Researcher: The target is phosphoribosyl-AMP cyclohydrolase: MFCNLSPMIDFDALKSEKGLILAVVQDQLSREVLMCAYMNREALEKTVETGITHFWSRSRQQLWKKGETSGHVQKVKEIRVDCDMDSLLLLVEQVGGACHMGYRSCFYRNLEGEVVGEKVFEPDEVYKS

The starting binder is a nanobody: EVQLVESGGGTVQPGGSLRLSCEVSGTTVSDVLVGWDRQAPGKQRELVATIPRDGGIYYADSVKGRFAISRDKDKNTVYLEMNNLKPEDTAVYYCDVSWFNPRTGRFIESWGQGTQVTVSS

Backbone model:
Amino acid sequence: MFCNLSPMIDFDALKSEKGLILAVVQDQLSREVLMCAYMNREALEKTVETGITHFWSRSRQQLWKKGETSGHVQKVKEIRVDCDMDSLLLLVEQVGGACHMGYRSCFYRNLEGEVVGEKVFEPDEVYKS
Amino acid sequence: EVQLVESGGGTVQPGGSLRLSCEVSGTTVSDVLVGWDRQAPGKQRELVATIPRDGGIYYADSVKGRFAISRDKDKNTVYLEMNNLKPEDTAVYYCDVSWFNPRTGRFIESWGQGTQVTVSS
């Protein structure tokens, strides 16, 4: 039996704020938190439709497909909602690194500013104009 | 029941080419997410390429520019064209299909038995 290939995500059941909900992205194997970003309805619908994380850029006012330029996409394995219905947890398979600075996780520094995260690529080798 | 049958693997020299095929039954390739994963000995399975329903195409960094994924709705088949093969491409290649289950929040996946690709050095 196959599930509906046009999945129904009820964004209206979520407690968004000005049309945005926070998404926490976690590595599905290591359980490392990779990043946080905001989603609007379109970003969530595209994420479910494509299986690749999409977010909403507040500064650019546009949809953001994670890894579109670098190829460091996040293949979604599972989506959960928190108990208050106001944030999402995305369990993903992360290609390469989530951080544009070359780290596996965007949370690569402690509060003293020391690098504690794993560097997995060199940005100059991946990001070209 | 979804069934996938991979074929087209084999042994090639470095720089060679292969075309993998994946015949799908029990669903339509345009209705699901399709892709290829691979697993080398002693390594975790990794994503190689995927086609979401919207037609975007994503590749792992290690194969970008050398591999091409496609699907043929009439034959209900997914392909992986592999060019300029390298010894590090040696692995069992698995075709997969997946779809979102909104009740569980999970992407459900099905795979075939895989096809061996060996690039001799």

Numbering runs sequentially along each chain, not by an antibody scheme. How does the binder sit?

Modeller: Every structure and outcome here is computed, not measured. The binder's CDR3 lies along a target strand, with Gly105 and Phe107 forming backbone hydrogen bonds to target Ile79 and Lys77. Binder Phe100 and Phe107 pack around target Val48, while binder Asp96, Arg106 and Glu109 form salt bridges. Leu33 in CDR1 and Pro52 in CDR2 rest against target Thr50, and CDR2's Tyr58 hydrogen-bonds to target Lys65.

Researcher: Would one anticipate weaker binding from changing binder valine 32 to glutamate, tyrosine 58 to phenylalanine and threonine 104 to glycine?

Modeller: Yes, far weaker binding is predicted, with no reliable pose. Phenylalanine lacks the hydroxyl for bonding to target Lys65, glutamate adds charge to CDR1, and glycine may loosen CDR3. Any could contribute.

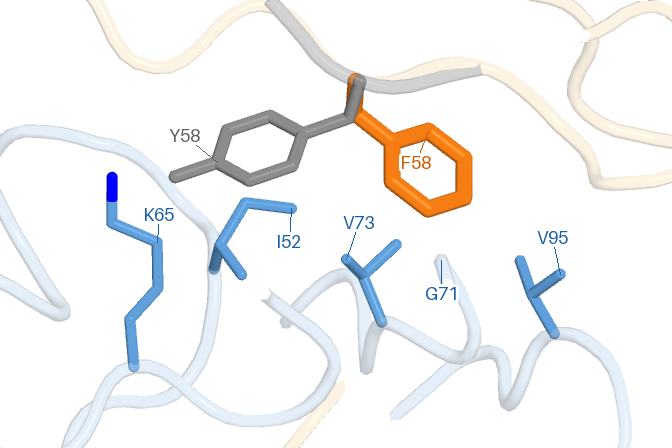
Tyrosine 58 to phenylalanine, overlaid on the starting pose, with the old side chain gray, the new orange, and target residues including Ile52, Lys65 and Val73 blue. Here and below, any dashes link polar atoms that lie close in one sampled model; the text counts only contacts that most of the models share.

Researcher: Would glycine 26 to methionine, proline 52 to asparagine and aspartate 96 to histidine be a gain or a loss?

Modeller: Neither, by prediction, so the starting design remains the incumbent. Binder Asn52 only grazes target Thr50. Position 96 loses its salt bridge to target Lys75, but framework Asp37 forms one, perhaps compensating.

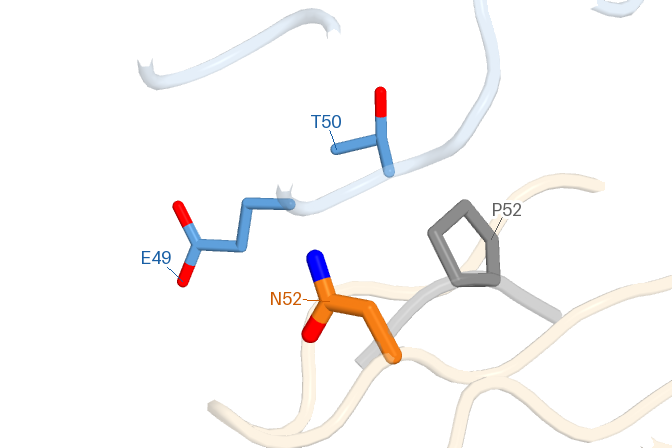
Proline 52 to asparagine, beside target Glu49 and Thr50.

Researcher: Tell me what isoleucine 108 to leucine does to affinity.

Modeller: It leaves predicted affinity about unchanged and is not kept. Neither side chain at this CDR3 position steadily touches the target, although the pose shifts and hydrogen bonds elsewhere are lost.

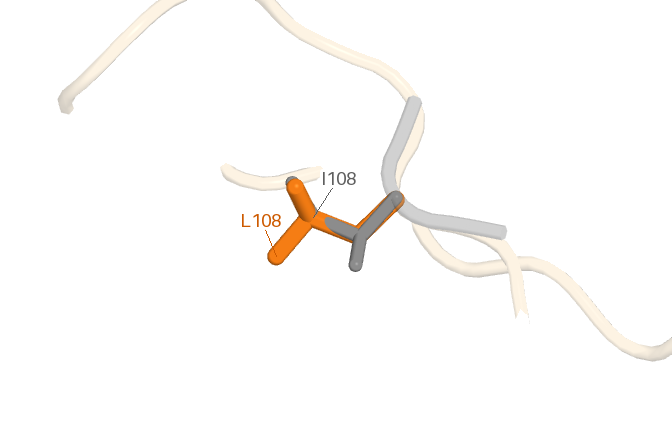
Isoleucine 108 to leucine, with no target residue near enough to draw.

Researcher: Do glycine 26 to arginine, phenylalanine 100 to asparagine and phenylalanine 107 to isoleucine impair binding?

Modeller: Yes, predicted binding is severely impaired, and no dependable pose emerges. The two rings covered a hydrophobic patch including target Val48, Val76 and Ile79. Losing that cover is a plausible cause, though no replacement is isolated.

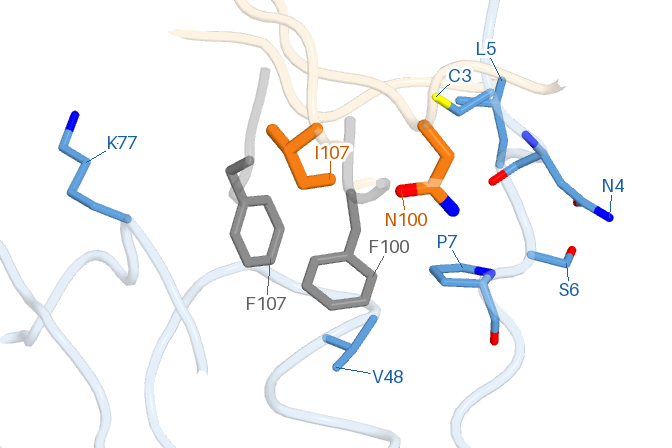
Phenylalanine 100 to asparagine and phenylalanine 107 to isoleucine, overlaid on the starting pose near target Pro7, Val48 and Lys77.

Researcher: Describe how the variant with threonine 28 to serine, leucine 33 to alanine and valine 34 to leucine binds.

Modeller: It is predicted to bind more weakly than the incumbent. Of these CDR1 residues only Leu33 touched the target, at Thr50. Alanine seems too short to reach, which may explain the loss.

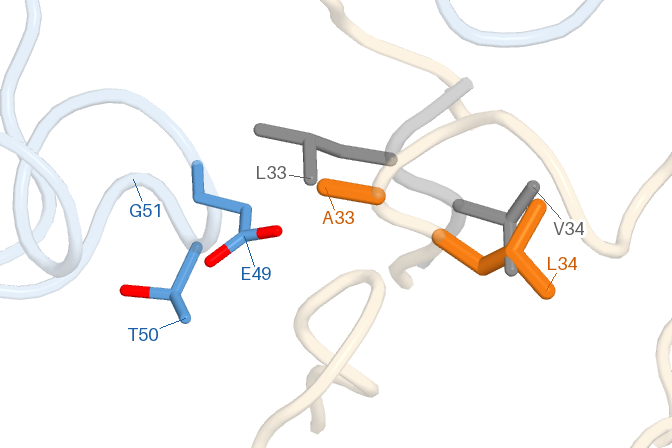
Leucine 33 to alanine and valine 34 to leucine, near target Glu49, Thr50 and Gly51.

Researcher: Would one anticipate weaker binding from aspartate 31 to isoleucine?

Modeller: No, far better binding is predicted, and this becomes the incumbent. Asp31 in CDR1 had no steady partner, whereas isoleucine lays a hydrophobic side chain against target Phe2. The pose also shifts, bringing binder Val32 onto target Glu49 and Thr50, and binder Leu33 onto target Lys75.

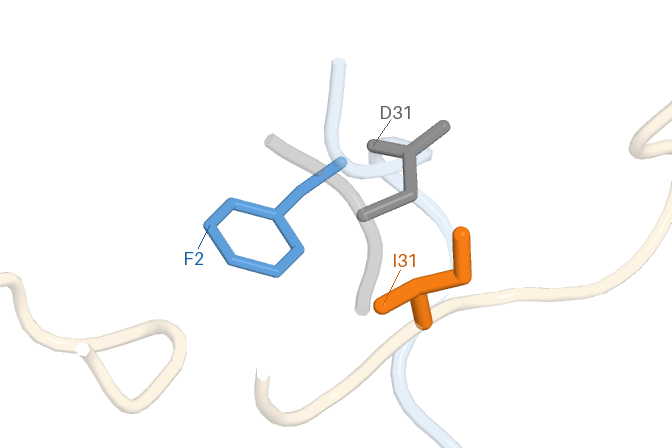
Aspartate 31 to isoleucine, overlaid on the new pose beside target Phe2.

Researcher: Would leucine 33 to isoleucine be a gain or a loss?

Modeller: A large predicted loss. Leucine lay against target Gly51, Ile52 and Lys75. In a shifted pose, isoleucine instead meets target Glu49 and Thr50, which binder Val32 loses. Branching nearer the backbone apparently fits poorly here, despite the equal size.

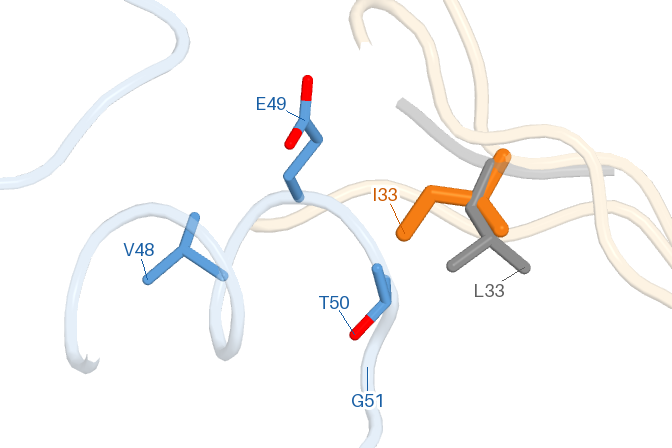
Leucine 33 to isoleucine, overlaid on the new pose near target Glu49, Thr50 and Gly51.

Researcher: Tell me what valine 32 to serine with leucine 33 to isoleucine does to affinity.

Modeller: It lowers predicted affinity. Binder Ile33 again moves to target Glu49 and Thr50, and binder Ser32 finds no lasting partner. CDR2's Asp54 loses its salt bridge to target Lys65 and approaches the like charge of target Glu49.

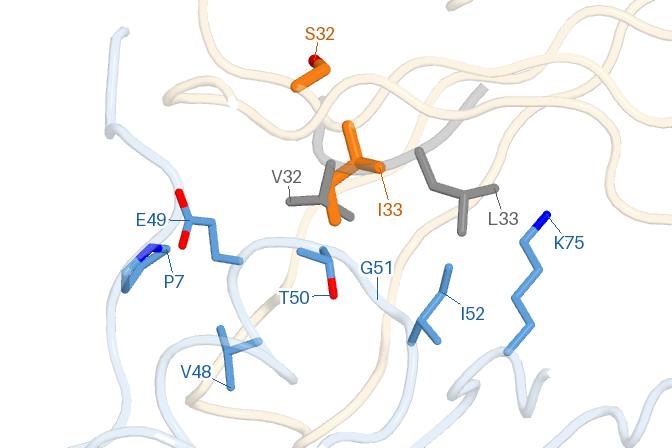
Valine 32 to serine and leucine 33 to isoleucine, near target Glu49, Thr50, Ile52 and Lys75.

Researcher: Do leucine 33 to phenylalanine, tyrosine 58 to asparagine and arginine 106 to leucine impair binding?

Modeller: Yes, predicted binding falls sharply. Binder Phe33 loses target Gly51. Binder Asn58 still bonds to target Lys65 but no longer covers Glu68, and binder Leu106 touches target Glu78 without a salt bridge. The damage may be shared.

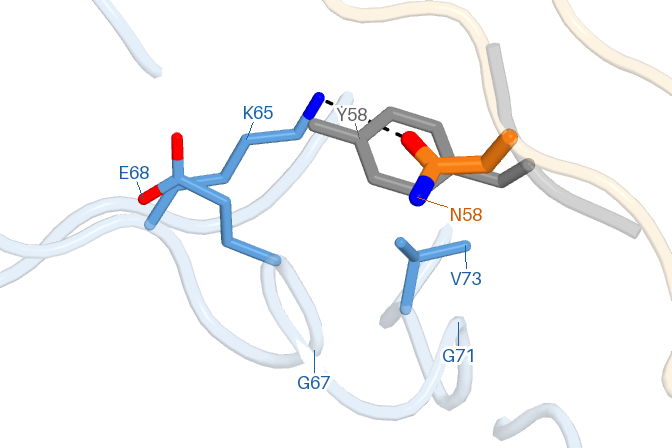
Tyrosine 58 to asparagine, near target Lys65, Glu68 and Val73.

Researcher: Describe how the arginine 53 to asparagine variant binds.

Modeller: More weakly than the incumbent, by prediction. The long arginine reached from CDR2 to hydrogen-bond with target Ser6 and the Leu5 backbone. Asparagine bonds to the target's Glu49 backbone instead, apparently a poor exchange.

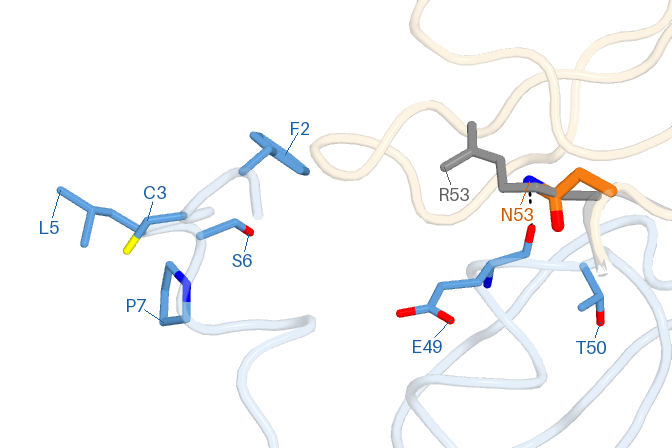
Arginine 53 to asparagine, near target Leu5, Ser6 and Glu49.

Researcher: Would one anticipate weaker binding from arginine 53 to asparagine with glycine 56 to aspartate?

Modeller: Yes, much weaker binding is expected. Binder Asn53 makes no steady contact. Binder Asp56 bridges to target Lys65, but binder Asp54 loses that same bridge, and the new charge sits near target Glu68, where repulsion is plausible.

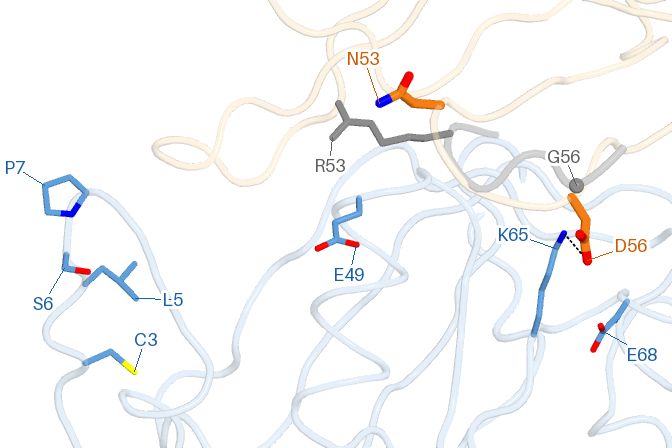
Arginine 53 to asparagine and glycine 56 to aspartate, near target Ser6, Glu49, Lys65 and Glu68.

Researcher: Would glycine 105 to alanine with phenylalanine 107 to alanine be a gain or a loss?

Modeller: A predicted loss. Both backbone hydrogen bonds survive, and binder Ala105 adds packing against target Ile9 and Ile79. But binder Ala107 loses target Val48, Gly51, Val76 and Ile79, and the pose shifts. Backbone pairing seemingly cannot make up for the ring.

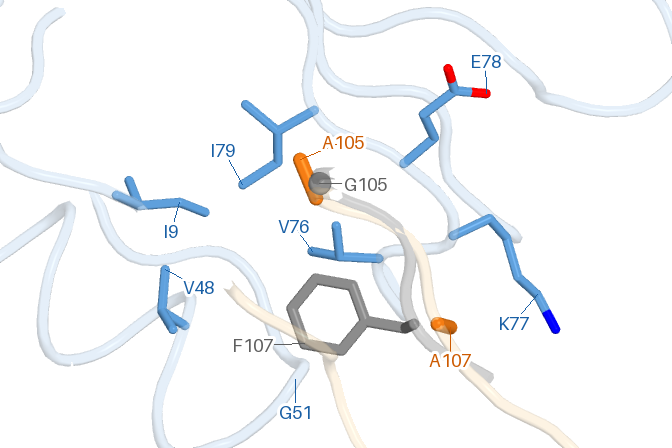
Glycine 105 to alanine and phenylalanine 107 to alanine, near target Val48, Val76, Lys77 and Ile79.

Researcher: Tell me what valine 32 to serine with proline 102 to glutamate does to affinity.

Modeller: It raises predicted affinity, and both are kept. With binder Leu33 in place, the small polar Ser32 hydrogen-bonds to the backbone of target Val48 and Glu49, near a helix end. CDR3's Glu102 only brushes the target, so serine looks the likelier contributor, though it is not isolated.

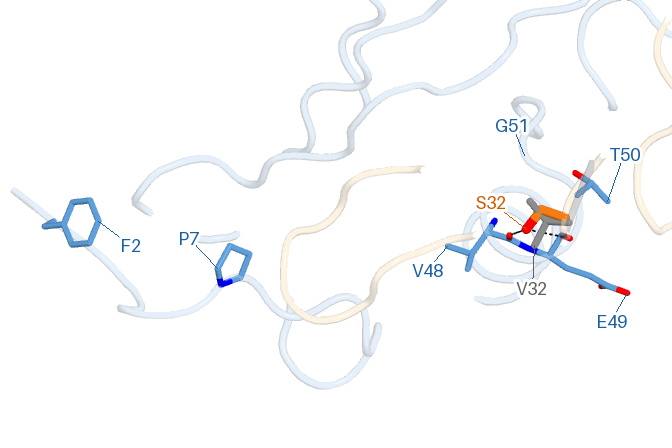
Valine 32 to serine, beside target Val48, Glu49 and Thr50.

Researcher: Do arginine 53 to asparagine, isoleucine 57 to arginine and aspartate 96 to asparagine impair binding?

Modeller: No, they improve predicted binding, and all join the incumbent. Binder Arg53 had already lost its hydrogen bonds, so asparagine may now gain its bond to the target's Glu49 backbone at little cost. Binder Arg57 has no steady contact and Asn96 gives up the salt bridge to target Lys75, so the contacts explain the gain only partly.

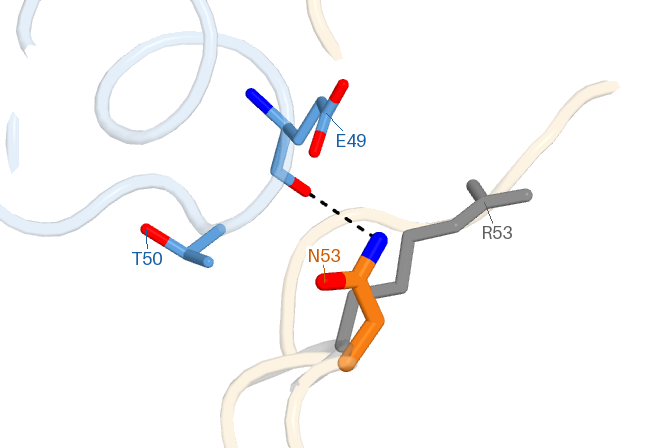
Arginine 53 to asparagine, beside target Glu49 and Thr50.

Researcher: Describe how the variant with asparagine 53 to tyrosine, glutamate 102 to leucine and glutamate 109 to serine binds.

Modeller: Its modelled binding is weaker than the incumbent's. Tyrosine trades the bond to target Glu49 for contact with target Phe2, while leucine touches target Met8 as glutamate did. Serine forfeits salt bridges to target Lys75 and Lys77. The lost polar contacts probably matter.

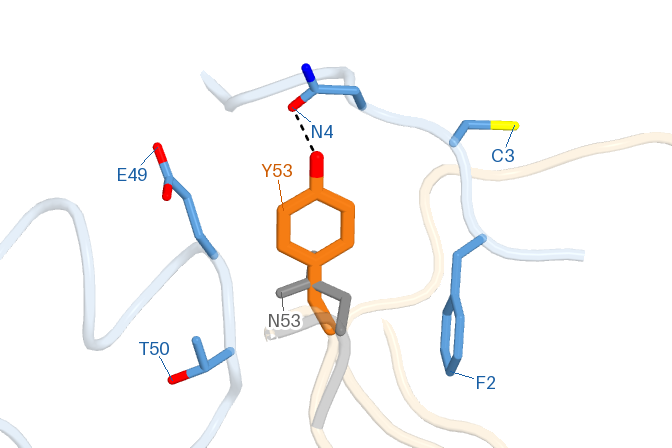
Asparagine 53 to tyrosine, near target Phe2, Glu49 and Thr50.

Researcher: Would one anticipate weaker binding from asparagine 53 to histidine, tyrosine 58 to histidine and glutamate 102 to glutamine?

Modeller: Yes, weaker binding is predicted. The histidines lose the hydrogen bonds to target Glu49 and Lys65, and binder His58 retains only target Val73. Glutamine's new bond to the target's Met8 backbone apparently does not compensate.

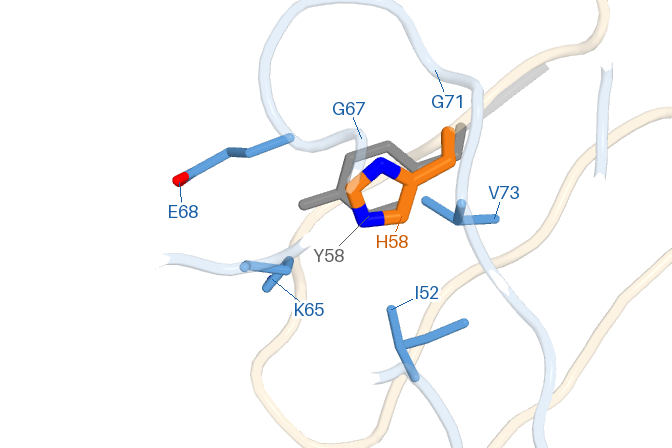
Tyrosine 58 to histidine, near target Lys65, Glu68, Gly71 and Val73.

Researcher: Would aspartate 54 to asparagine with glutamate 109 to aspartate be a gain or a loss?

Modeller: A predicted loss. Neutral binder Asn54 hydrogen-bonds to target Glu49 but gives up target Thr50 and the Lys65 salt bridge. Binder Asp109 keeps both its salt bridges but, being shorter, no longer lies along target Lys77. Either could be responsible.

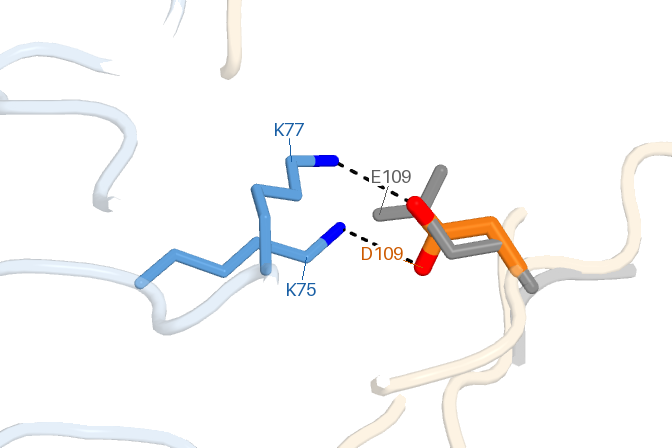
Glutamate 109 to aspartate, beside target Lys75 and Lys77.

Researcher: Which design is best overall?

Modeller: The one combining aspartate 31 to isoleucine, valine 32 to serine, arginine 53 to asparagine, isoleucine 57 to arginine, aspartate 96 to asparagine and proline 102 to glutamate. Its interface is confidently modelled, and its predicted binding is far better than the start's.

Its sequence is: EVQLVESGGGTVQPGGSLRLSCEVSGTTVSISLVGWDRQAPGKQRELVATIPNDGGRYYADSVKGRFAISRDKDKNTVYLEMNNLKPEDTAVYYCNVSWFNERTGRFIESWGQGTQVTVSS

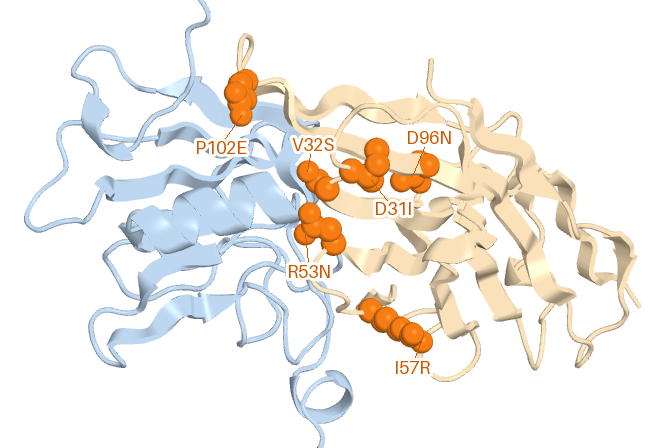
The final complex, with the target pale blue, the binder pale orange and side chains differing from the start as orange spheres.

Researcher: What does this target want from a binder?

Modeller: The predictions favor a CDR3 paired with the backbone of target Lys77 and Ile79, with phenylalanines at 100 and 107 covering the patch around target Val48. In CDR1 they favor hydrophobic Ile31 against target Phe2, leucine at 33, and alongside it a small hydrogen-bonding Ser32. In CDR2, Tyr58 supplies both packing and a hydrogen bond, while Asn53 appears acceptable once arginine's own bonds are gone.

They also favor complementary charges: binder Asp54 for target Lys65, binder Arg106 for target Glu78, and binder Glu109 for target Lys75 and Lys77. Like much of this advice, that rests on grouped replacements. They argue against shrinking the aromatic residues, neutralizing those three charges, adding an acid near target Glu68, or putting isoleucine at 33.